# Side-chain changes in a minibinder against a radical SAM protein

The target was a radical SAM protein from Eubacteriales, or possibly one domain of it.

Target sequence: MKKSEEKRRPPDTMTICYGIADKLYLNLTNRCNNNCTFCLRRGKRGIAGYDLRLKEDPTAEAVNRSLDRLNLQKYAELVYCGFGEPTLALDVLLKSARHVRESSRIPIRLNTNGLANLAYQTDITPKLHGLVDTVSISLNAKNAREYNRLCRPAYGEAAFGGLLDFARRCAGQVPKVVFTVVDILPGADIEACRKIAREAGAELRVRRYQK

Starting binder sequence: SKQGRLRALRAELAGLEGQYMDVSHYLNEVMDLKEETEGALERAIKSGDKAKTKEYQDLLIMFNGEIKKAVKMLAILREQISTVLAQIAAVEAE

This is the structural model for those sequences.
């Protein structure tokens, strides 16, 4: 048995900030817009060996204290992503980004599903101005019908249109907006995604899967 | 009954759709980490940092394994979703 050799856990060690390669990632919430009840992440502790489960969303104070313990100059970029949808912790996201800007020029990227304006029922994109350098939006469906069927968005048929509108509004507020798509779709579907990105004023980043 | 069967099939479909969304989100995040690590690896090689080069190569092996598993799972889920949709259509046509 290894019970007596099990590592002692420090009390309440939520992972808020974690480094992978030369990037710093922030884990602000485990909540998600899509009402998904069966999650691959259920039973998983996190990613790359980090336990990203949160007992509760951290306060802005806790996030800022975690950031203050780090040398941000060692990282090429700070990325809001984590185990959930970071825009659902918008207040903490904004407060932590402002805190970083007090002492650093580190590029800040937001990885998001693009549903924040629907979630808050208002345009939150002006709040990103001057804080977030890149908004990266996941687009893993070829059209609205497939997106709404496969991703089970909380907002029904409005979700895809809301995602596109969010991207257009971000393009007026932050230096760079990118749609990302994984190349497991047929080639014609990638071209449809490229048209979607062009119409939203965003770049398309195709993530190549090579066996 | 017809309605009971449809309710069961729609519940199964909803579960599969939830799994598809979660695996798709996971795949996007791991591929993002892979691409960032590839960029970092290139820089570590150019700077001659052997420790970081090894670290990043090991991370890429891990990420590639996770990506391969996620892609296989998405393919399975797409087939399962297609099957349940066809079953719903057949029951509705009765």
């Amino acid at each position: 048995m290894k019970k007596s050799e099990e590592k002692r856990r420090p009390p309440d060690t939520m992972t808020i900030c974690y480094g992978i390669a030369d990037k710093l990632y922030l884990n602000l919430t485990n909540r998600c817009n899509n009402n998904c009840t069966f999650c691959l992440r259920r039973g998983k502790r996190g990613i790359a060996g980090y336990d990203l489960r949160l007992k509760e969303d951290p306060t802005a104070e806790a996030v800022n204290r975690s950031l203050d313990r780090l040398n941000l100059q060692k990282y090429a970029e700070l990325v809001y992503c984590g185990f959930g949808e970071p825009t659902l912790a918008l207040d903490v996201l904004l407060k932590s980004a402002r805190h970083v800007r007090e002492s650093s020029r580190i590029p800040i990227r937001l990885n998001t599903n693009g549903l924040a304006n629907l979630a808050y029922q208002t345009d939150i994109t002006p709040k990103l101005h001057g804080l977030v350098d890149t908004v990266s939006i996941s687009l893993n469906a070829k059209n609205a019908r497939e997106y709404n069927r496969l991703c089970r968005p909380a907002y029904g048929e409005a979700a895809f249109g809301g995602l596109l509108d969010f991207a257009r509004r971000c393009a007026g507020q932050v230096p760079k907006v990118v749609f990302t798509v994984v190349d497991i779709l047929p080639g014609a579907d990638i071209e449809a995604c490229r048209k979607i990105a062009r119409e939203a004023g965003a770049e398309l980043r195709v993530r190549r899967y090579q066996k | 009954s017809k309605q009971g069967r449809l309710r069961a099939l729609r519940a199964e479909l909803a579960g599969l759709e939830g799994q598809y969304m979660d695996v798709s989100h996971y795949l996007n995040e791991v591929m993002d980490l892979k691409e960032e690590t590839e960029g970092a690896l290139e820089r570590a090689i150019k700077s001659g940092d052997k420790a970081k080069t090894k670290e990043y190569q090991d991370l890429l092996i891990m990420f590639n394994g996770e990506i391969k598993k996620a892609v296989k799972m998405l393919a399975i889920l797409r087939e399962q979703i297609s099957t349940v949709l066809a079953q719903i259509a057949a029951v509705e046509a009765e």

All structures and effects described here were predicted by a structural model and remain unverified by experiment.

## The first helix near the target's cysteines

The first variant carried D22E, at a first-helix aspartate that rested against target C36. Once the change was introduced, the binder was predicted to be neither tighter nor weaker. The longer glutamate kept that contact and formed a salt bridge with target R41, to no evident benefit, so the starting design remained the parent.

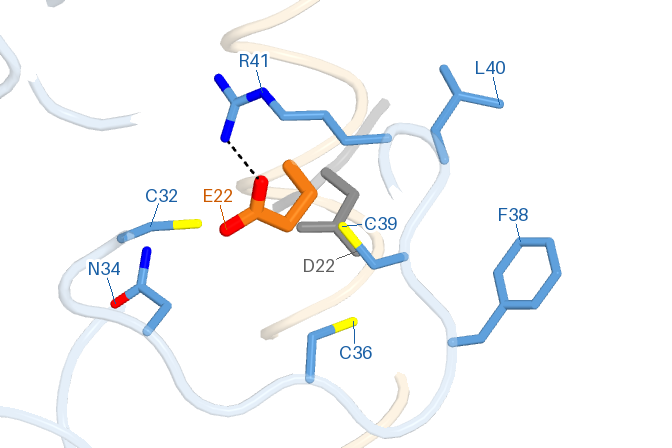
D22E near target C36 and R41, with the old side chain gray, the new one orange and target residues blue. Dashes in these pictures mark polar contacts in a single prediction; some don't hold up in repeat predictions, and the text doesn't count them.

E17N replaced a first-helix glutamate that only grazed target R149 and L150. What this change did, in essence, was boost predicted binding greatly. Asparagine hydrogen-bonded to the backbone of those residues and lay against target L150, C151 and R152. An amide can donate hydrogen bonds to backbone carbonyls, as a carboxylate cannot, which probably explained the gain. This variant became the parent.

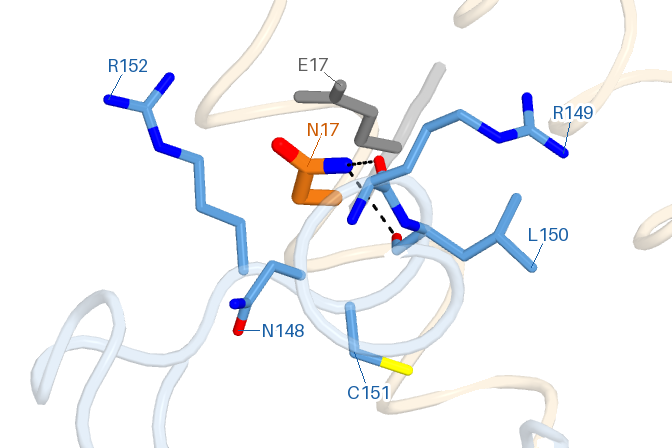
E17N beside target R149, L150, C151 and R152.

One turn along, Y20V changed a tyrosine lying against target L150 and C151. It probably made little difference to predicted binding. Valine still touched target L150, suggesting that a small hydrophobic side chain sufficed there.

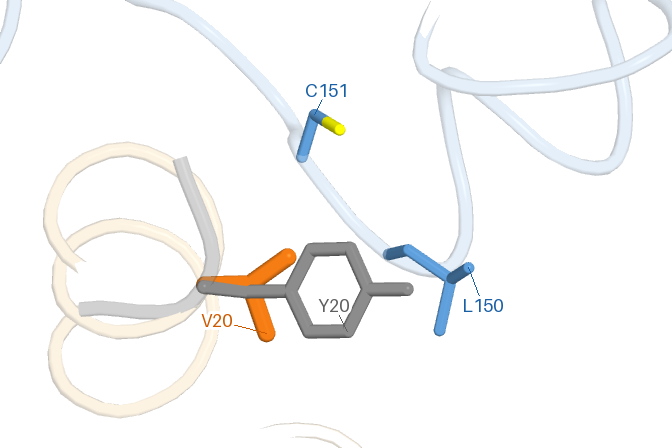
Y20V with target L150 and C151.

## Around the target's strands and adjoining loops

On the second helix, K68V replaced a lysine that merely brushed target Y209. If the binder underwent this change, its complex was expected to form about as readily. Valine made no lasting target contact, and the lysine had apparently contributed little.

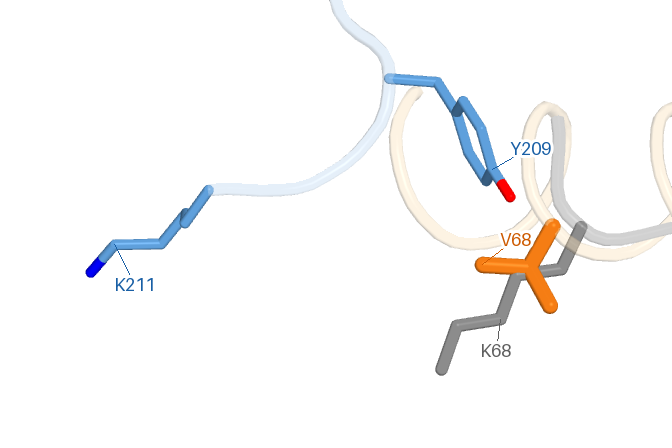
K68V with target Y209 and K211.

D32Q altered a first-helix aspartate that formed salt bridges with target R109 and R207. For this binder, the change was predicted to be roughly neutral. Glutamine hydrogen-bonded to target R109 and stayed against R207, which may have offset the lost charge pairing.

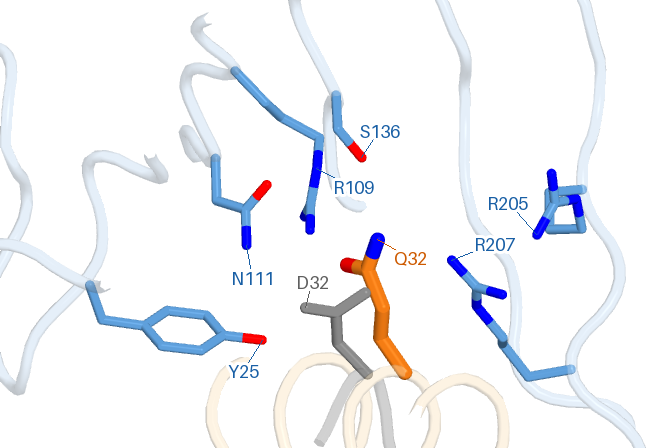
D32Q among target Y25, R109, N111 and R207.

E36Q changed a first-helix glutamate that paired with target K23 and R109 but also lay near the target's acidic D22 and E77. For this variant, the modelled interface bound much as before. Glutamine touched and hydrogen-bonded to target K23. Relief from repulsion may have balanced the loss of the salt bridges.

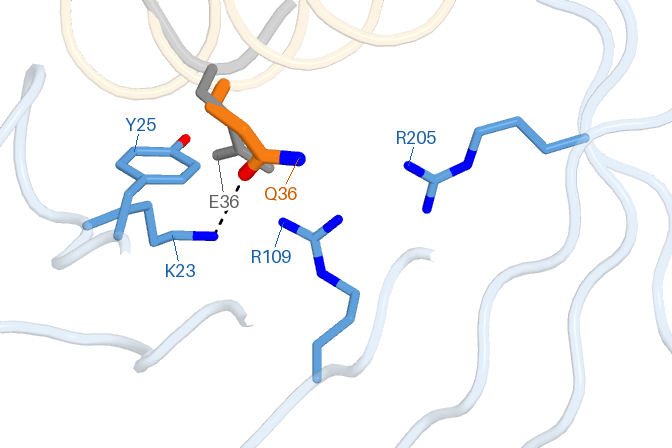
E36Q with target K23, Y25 and R109.

Further along that helix, R43Q replaced an arginine salt-bridged to target D22. Once it was introduced, computed binding became neither tighter nor weaker. Glutamine found no steady partner on the target, so the salt bridge appeared dispensable.

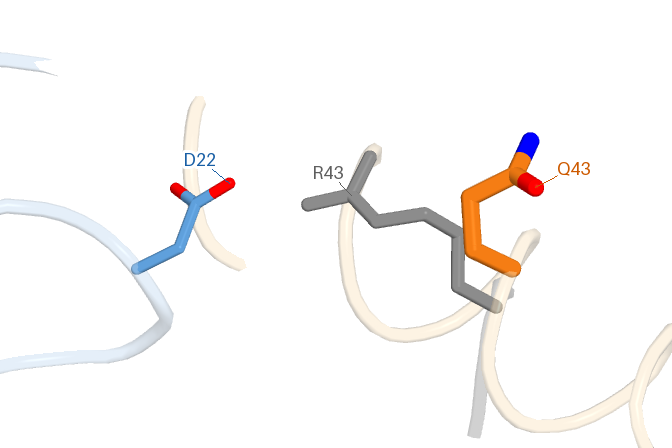
R43Q opposite target D22.

E36T replaced the binder glutamate that paired with target K23 and R109 near the like charges of target D22 and E77. Its effect, in short, was to boost predicted binding. Threonine leaned on target K23 and hydrogen-bonded to Y25, while binder M31 gained contact with target R208 and Y209. Glutamine had also removed the charge without benefit, so the fit of the short, branched side chain probably mattered. The parent now carried E17N+E36T.

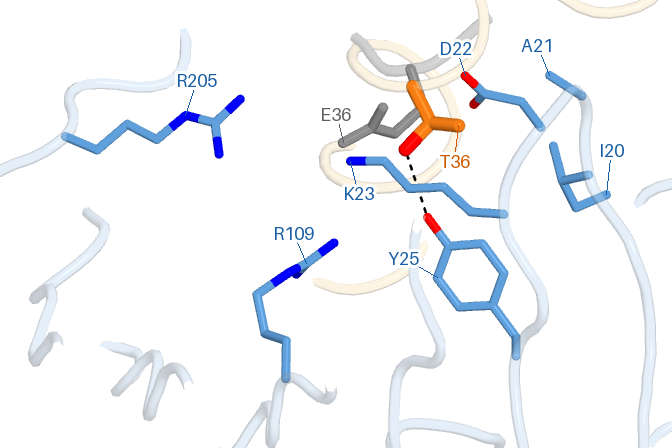
E36T among target I20, K23, Y25 and R109.

L33D changed a first-helix leucine nestled against target I20, Y25 and I47. According to the model, it probably impaired binding. Aspartate still touched target I20 and hydrogen-bonded to Y25, but lost I47. That bond seemingly could not repay the cost of placing a charge among largely nonpolar groups, and leucine was retained.

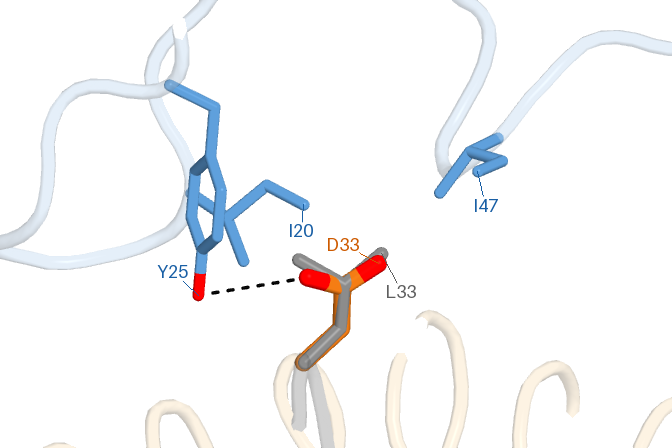
L33D with target I20, Y25 and I47.

## The second helix and the target's glycine-containing loops

M73R replaced a second-helix methionine that had no persistent contact with the target. If the binder underwent this change, the complex was predicted to form about as readily. Arginine found no partner either, consistent with a position outside the interface.

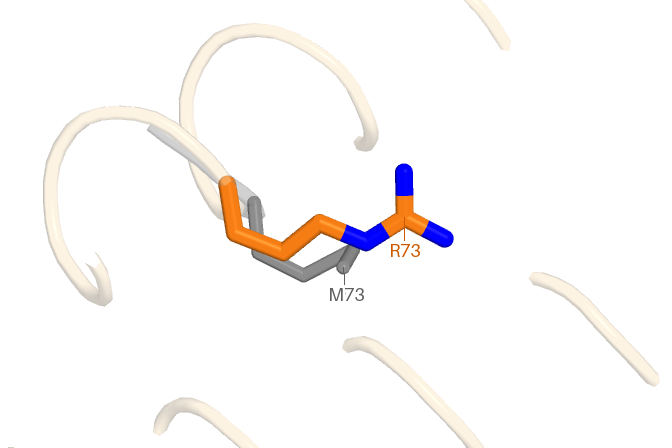
M73R, with no target residue near enough to be drawn.

On the same helix, M62E altered a methionine resting on target A48. For this binder, the change was essentially neutral in the predictions. Glutamate hydrogen-bonded to the backbone of target A48, while binder Y26 and E66 lost their contacts with target K44, possibly an even exchange.

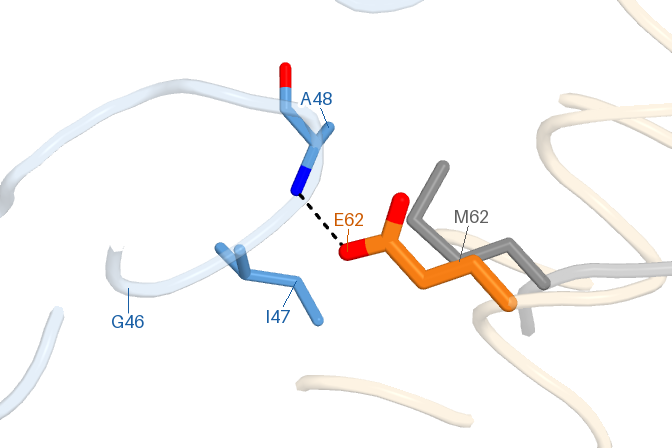
M62E beside target G46, I47 and A48.

E29M replaced a first-helix glutamate that hydrogen-bonded to target Y18 and lay against C81 and G82. For this variant, the interface was predicted to bind better. Methionine gave up the hydrogen bond but covered target C81, G82 and F83, and binder H25 settled against target G84. A flexible nonpolar chain probably suited this loop better than a carboxylate, which is costly to strip of water. The change was carried into the parent.

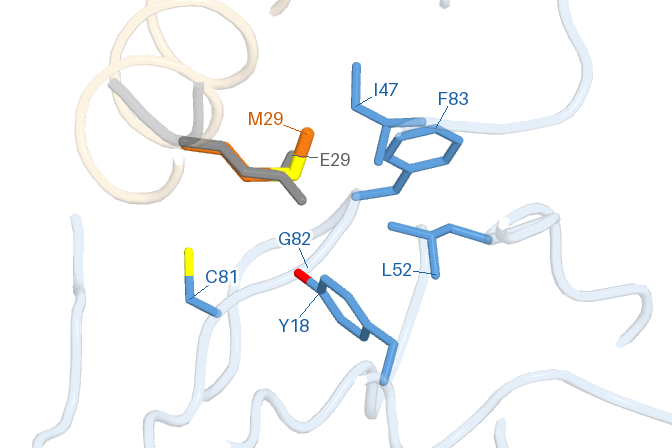
E29M with target Y18, C81, G82 and F83.

Y26F removed the hydroxyl from a first-helix tyrosine touching target L40 and F83. Once it was introduced, the modelled binder held on about as tightly as the parent. Phenylalanine kept the contact with target F83 but not L40, suggesting that the ring was sufficient.

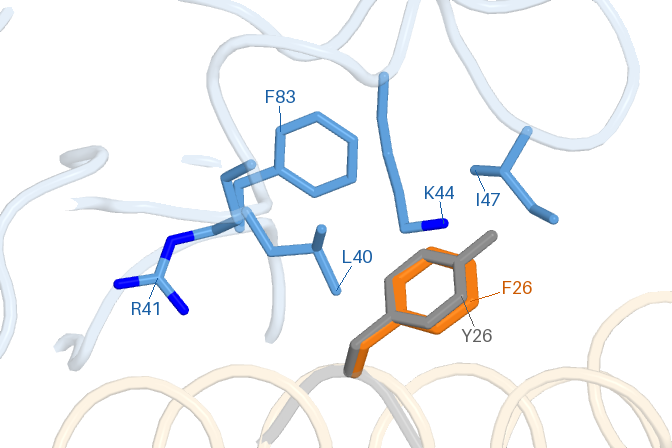
Y26F near target L40, K44 and F83.

G18H added a side chain to a first-helix glycine whose backbone hydrogen-bonded to target N34. What it did, essentially, was leave predicted binding as it was. Histidine rested against target N34 instead, perhaps trading one modest interaction for another.

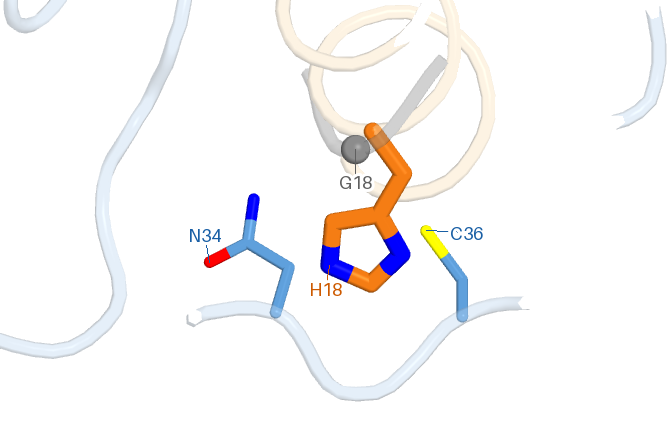
G18H with target N34 and C36.

E66I changed a second-helix glutamate salt-bridged to target K44. It probably made no appreciable difference to computed binding. Isoleucine met target I47, and this nonpolar contact may have compensated for the lost ion pair.

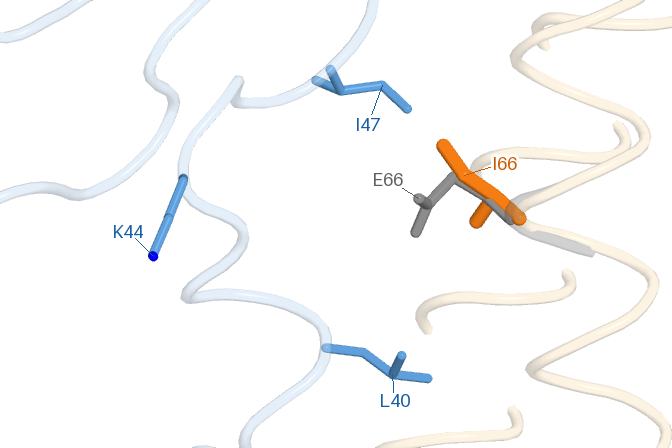
E66I near target L40, K44 and I47.

## Polar contacts around target R149 and N140

S82T added a methyl group to a second-helix serine that hydrogen-bonded to target R149. If the binder took this change, its complex was expected to form as readily as before. Threonine made the same bond, so either hydroxyl side chain appeared to serve.

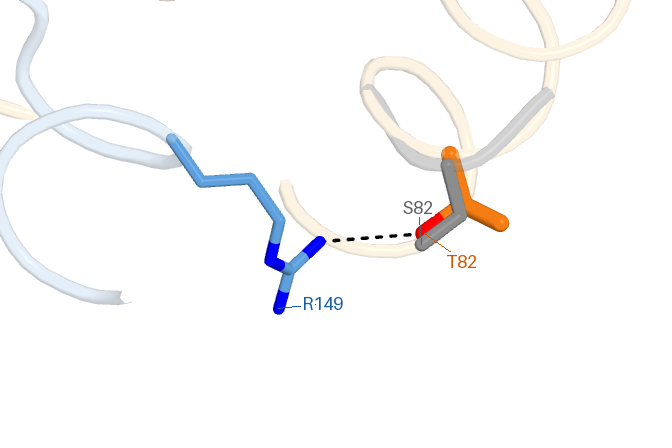
S82T beside target R149.

N17Q lengthened the binder asparagine that bonded to the backbone of target R149 and L150 and touched L150, C151 and R152. For this binder, the change was predicted to be about neutral. Glutamine kept these contacts except the hydrogen bond to L150. Because glutamine matches the original glutamate in length, the amide seemed to matter more here than a shorter chain.

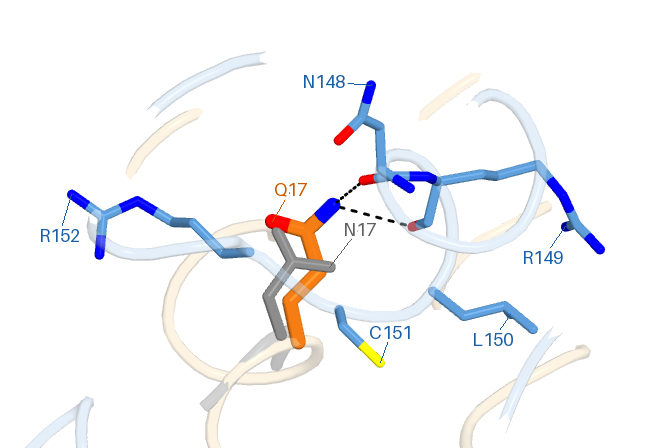
N17Q beside target R149, L150, C151 and R152.

N28Q extended a first-helix asparagine that hydrogen-bonded to target S138 and N140. For this variant, the modelled interface bound much like the parent's. Glutamine touched target S138 and hydrogen-bonded to N140, T180 and R207. The contacts did not explain why this wider network brought no gain.

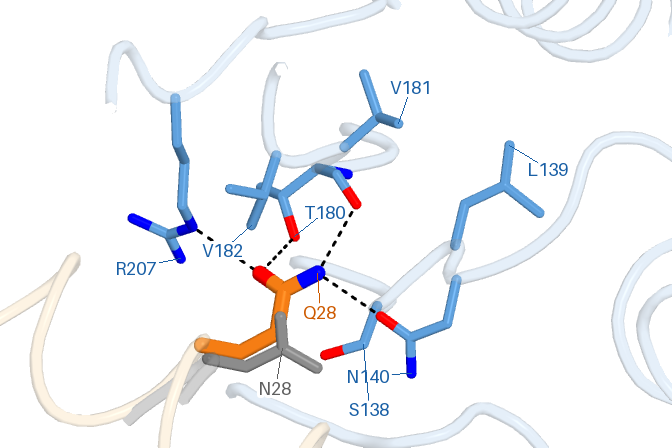
N28Q among target S138, N140, T180 and R207.

## The interface as a whole

The best design carried E17N+E29M+E36T. Its interface was modelled with confidence, and it was predicted to bind far better than the starting design.

Final binder sequence: SKQGRLRALRAELAGLNGQYMDVSHYLNMVMDLKETTEGALERAIKSGDKAKTKEYQDLLIMFNGEIKKAVKMLAILREQISTVLAQIAAVEAE

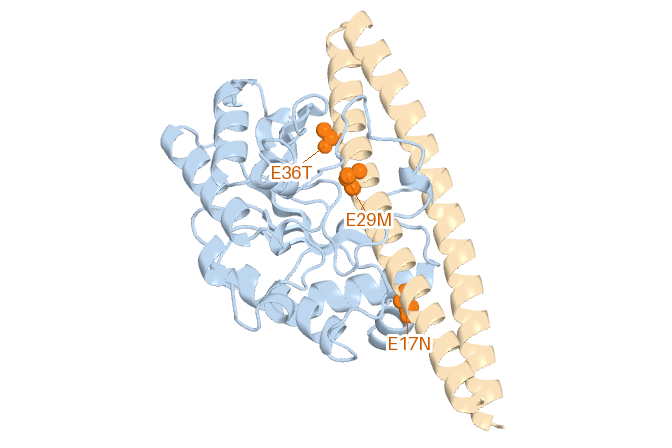
The final complex, with the target pale blue, the binder pale orange and side chains that differ from the start as orange spheres.

The predictions favored an interface carried mainly by the binder's first helix. Position 17 preferred a neutral amide, asparagine or glutamine, that could bond to the target backbone around R149. Position 29 preferred nonpolar methionine against target C81 to F83, and position 33 hydrophobic leucine against target I20, Y25 and I47. At position 36, beside target K23 and Y25, compact threonine was favored over glutamate or glutamine. Binder M21, H25, L27, M31 and E35, and F63, I67 and V71 on the second helix, also contacted the target, but their preferences were not tested.

The predictions argued against glutamate at binder positions 17, 29 and 36 and aspartate at 33, despite the target's many basic residues. Adding a salt bridge at binder position 22, or removing those at 32, 43 or 66, changed little. Overall, they favored uncharged side chains matched to the local surface over additional charge pairs.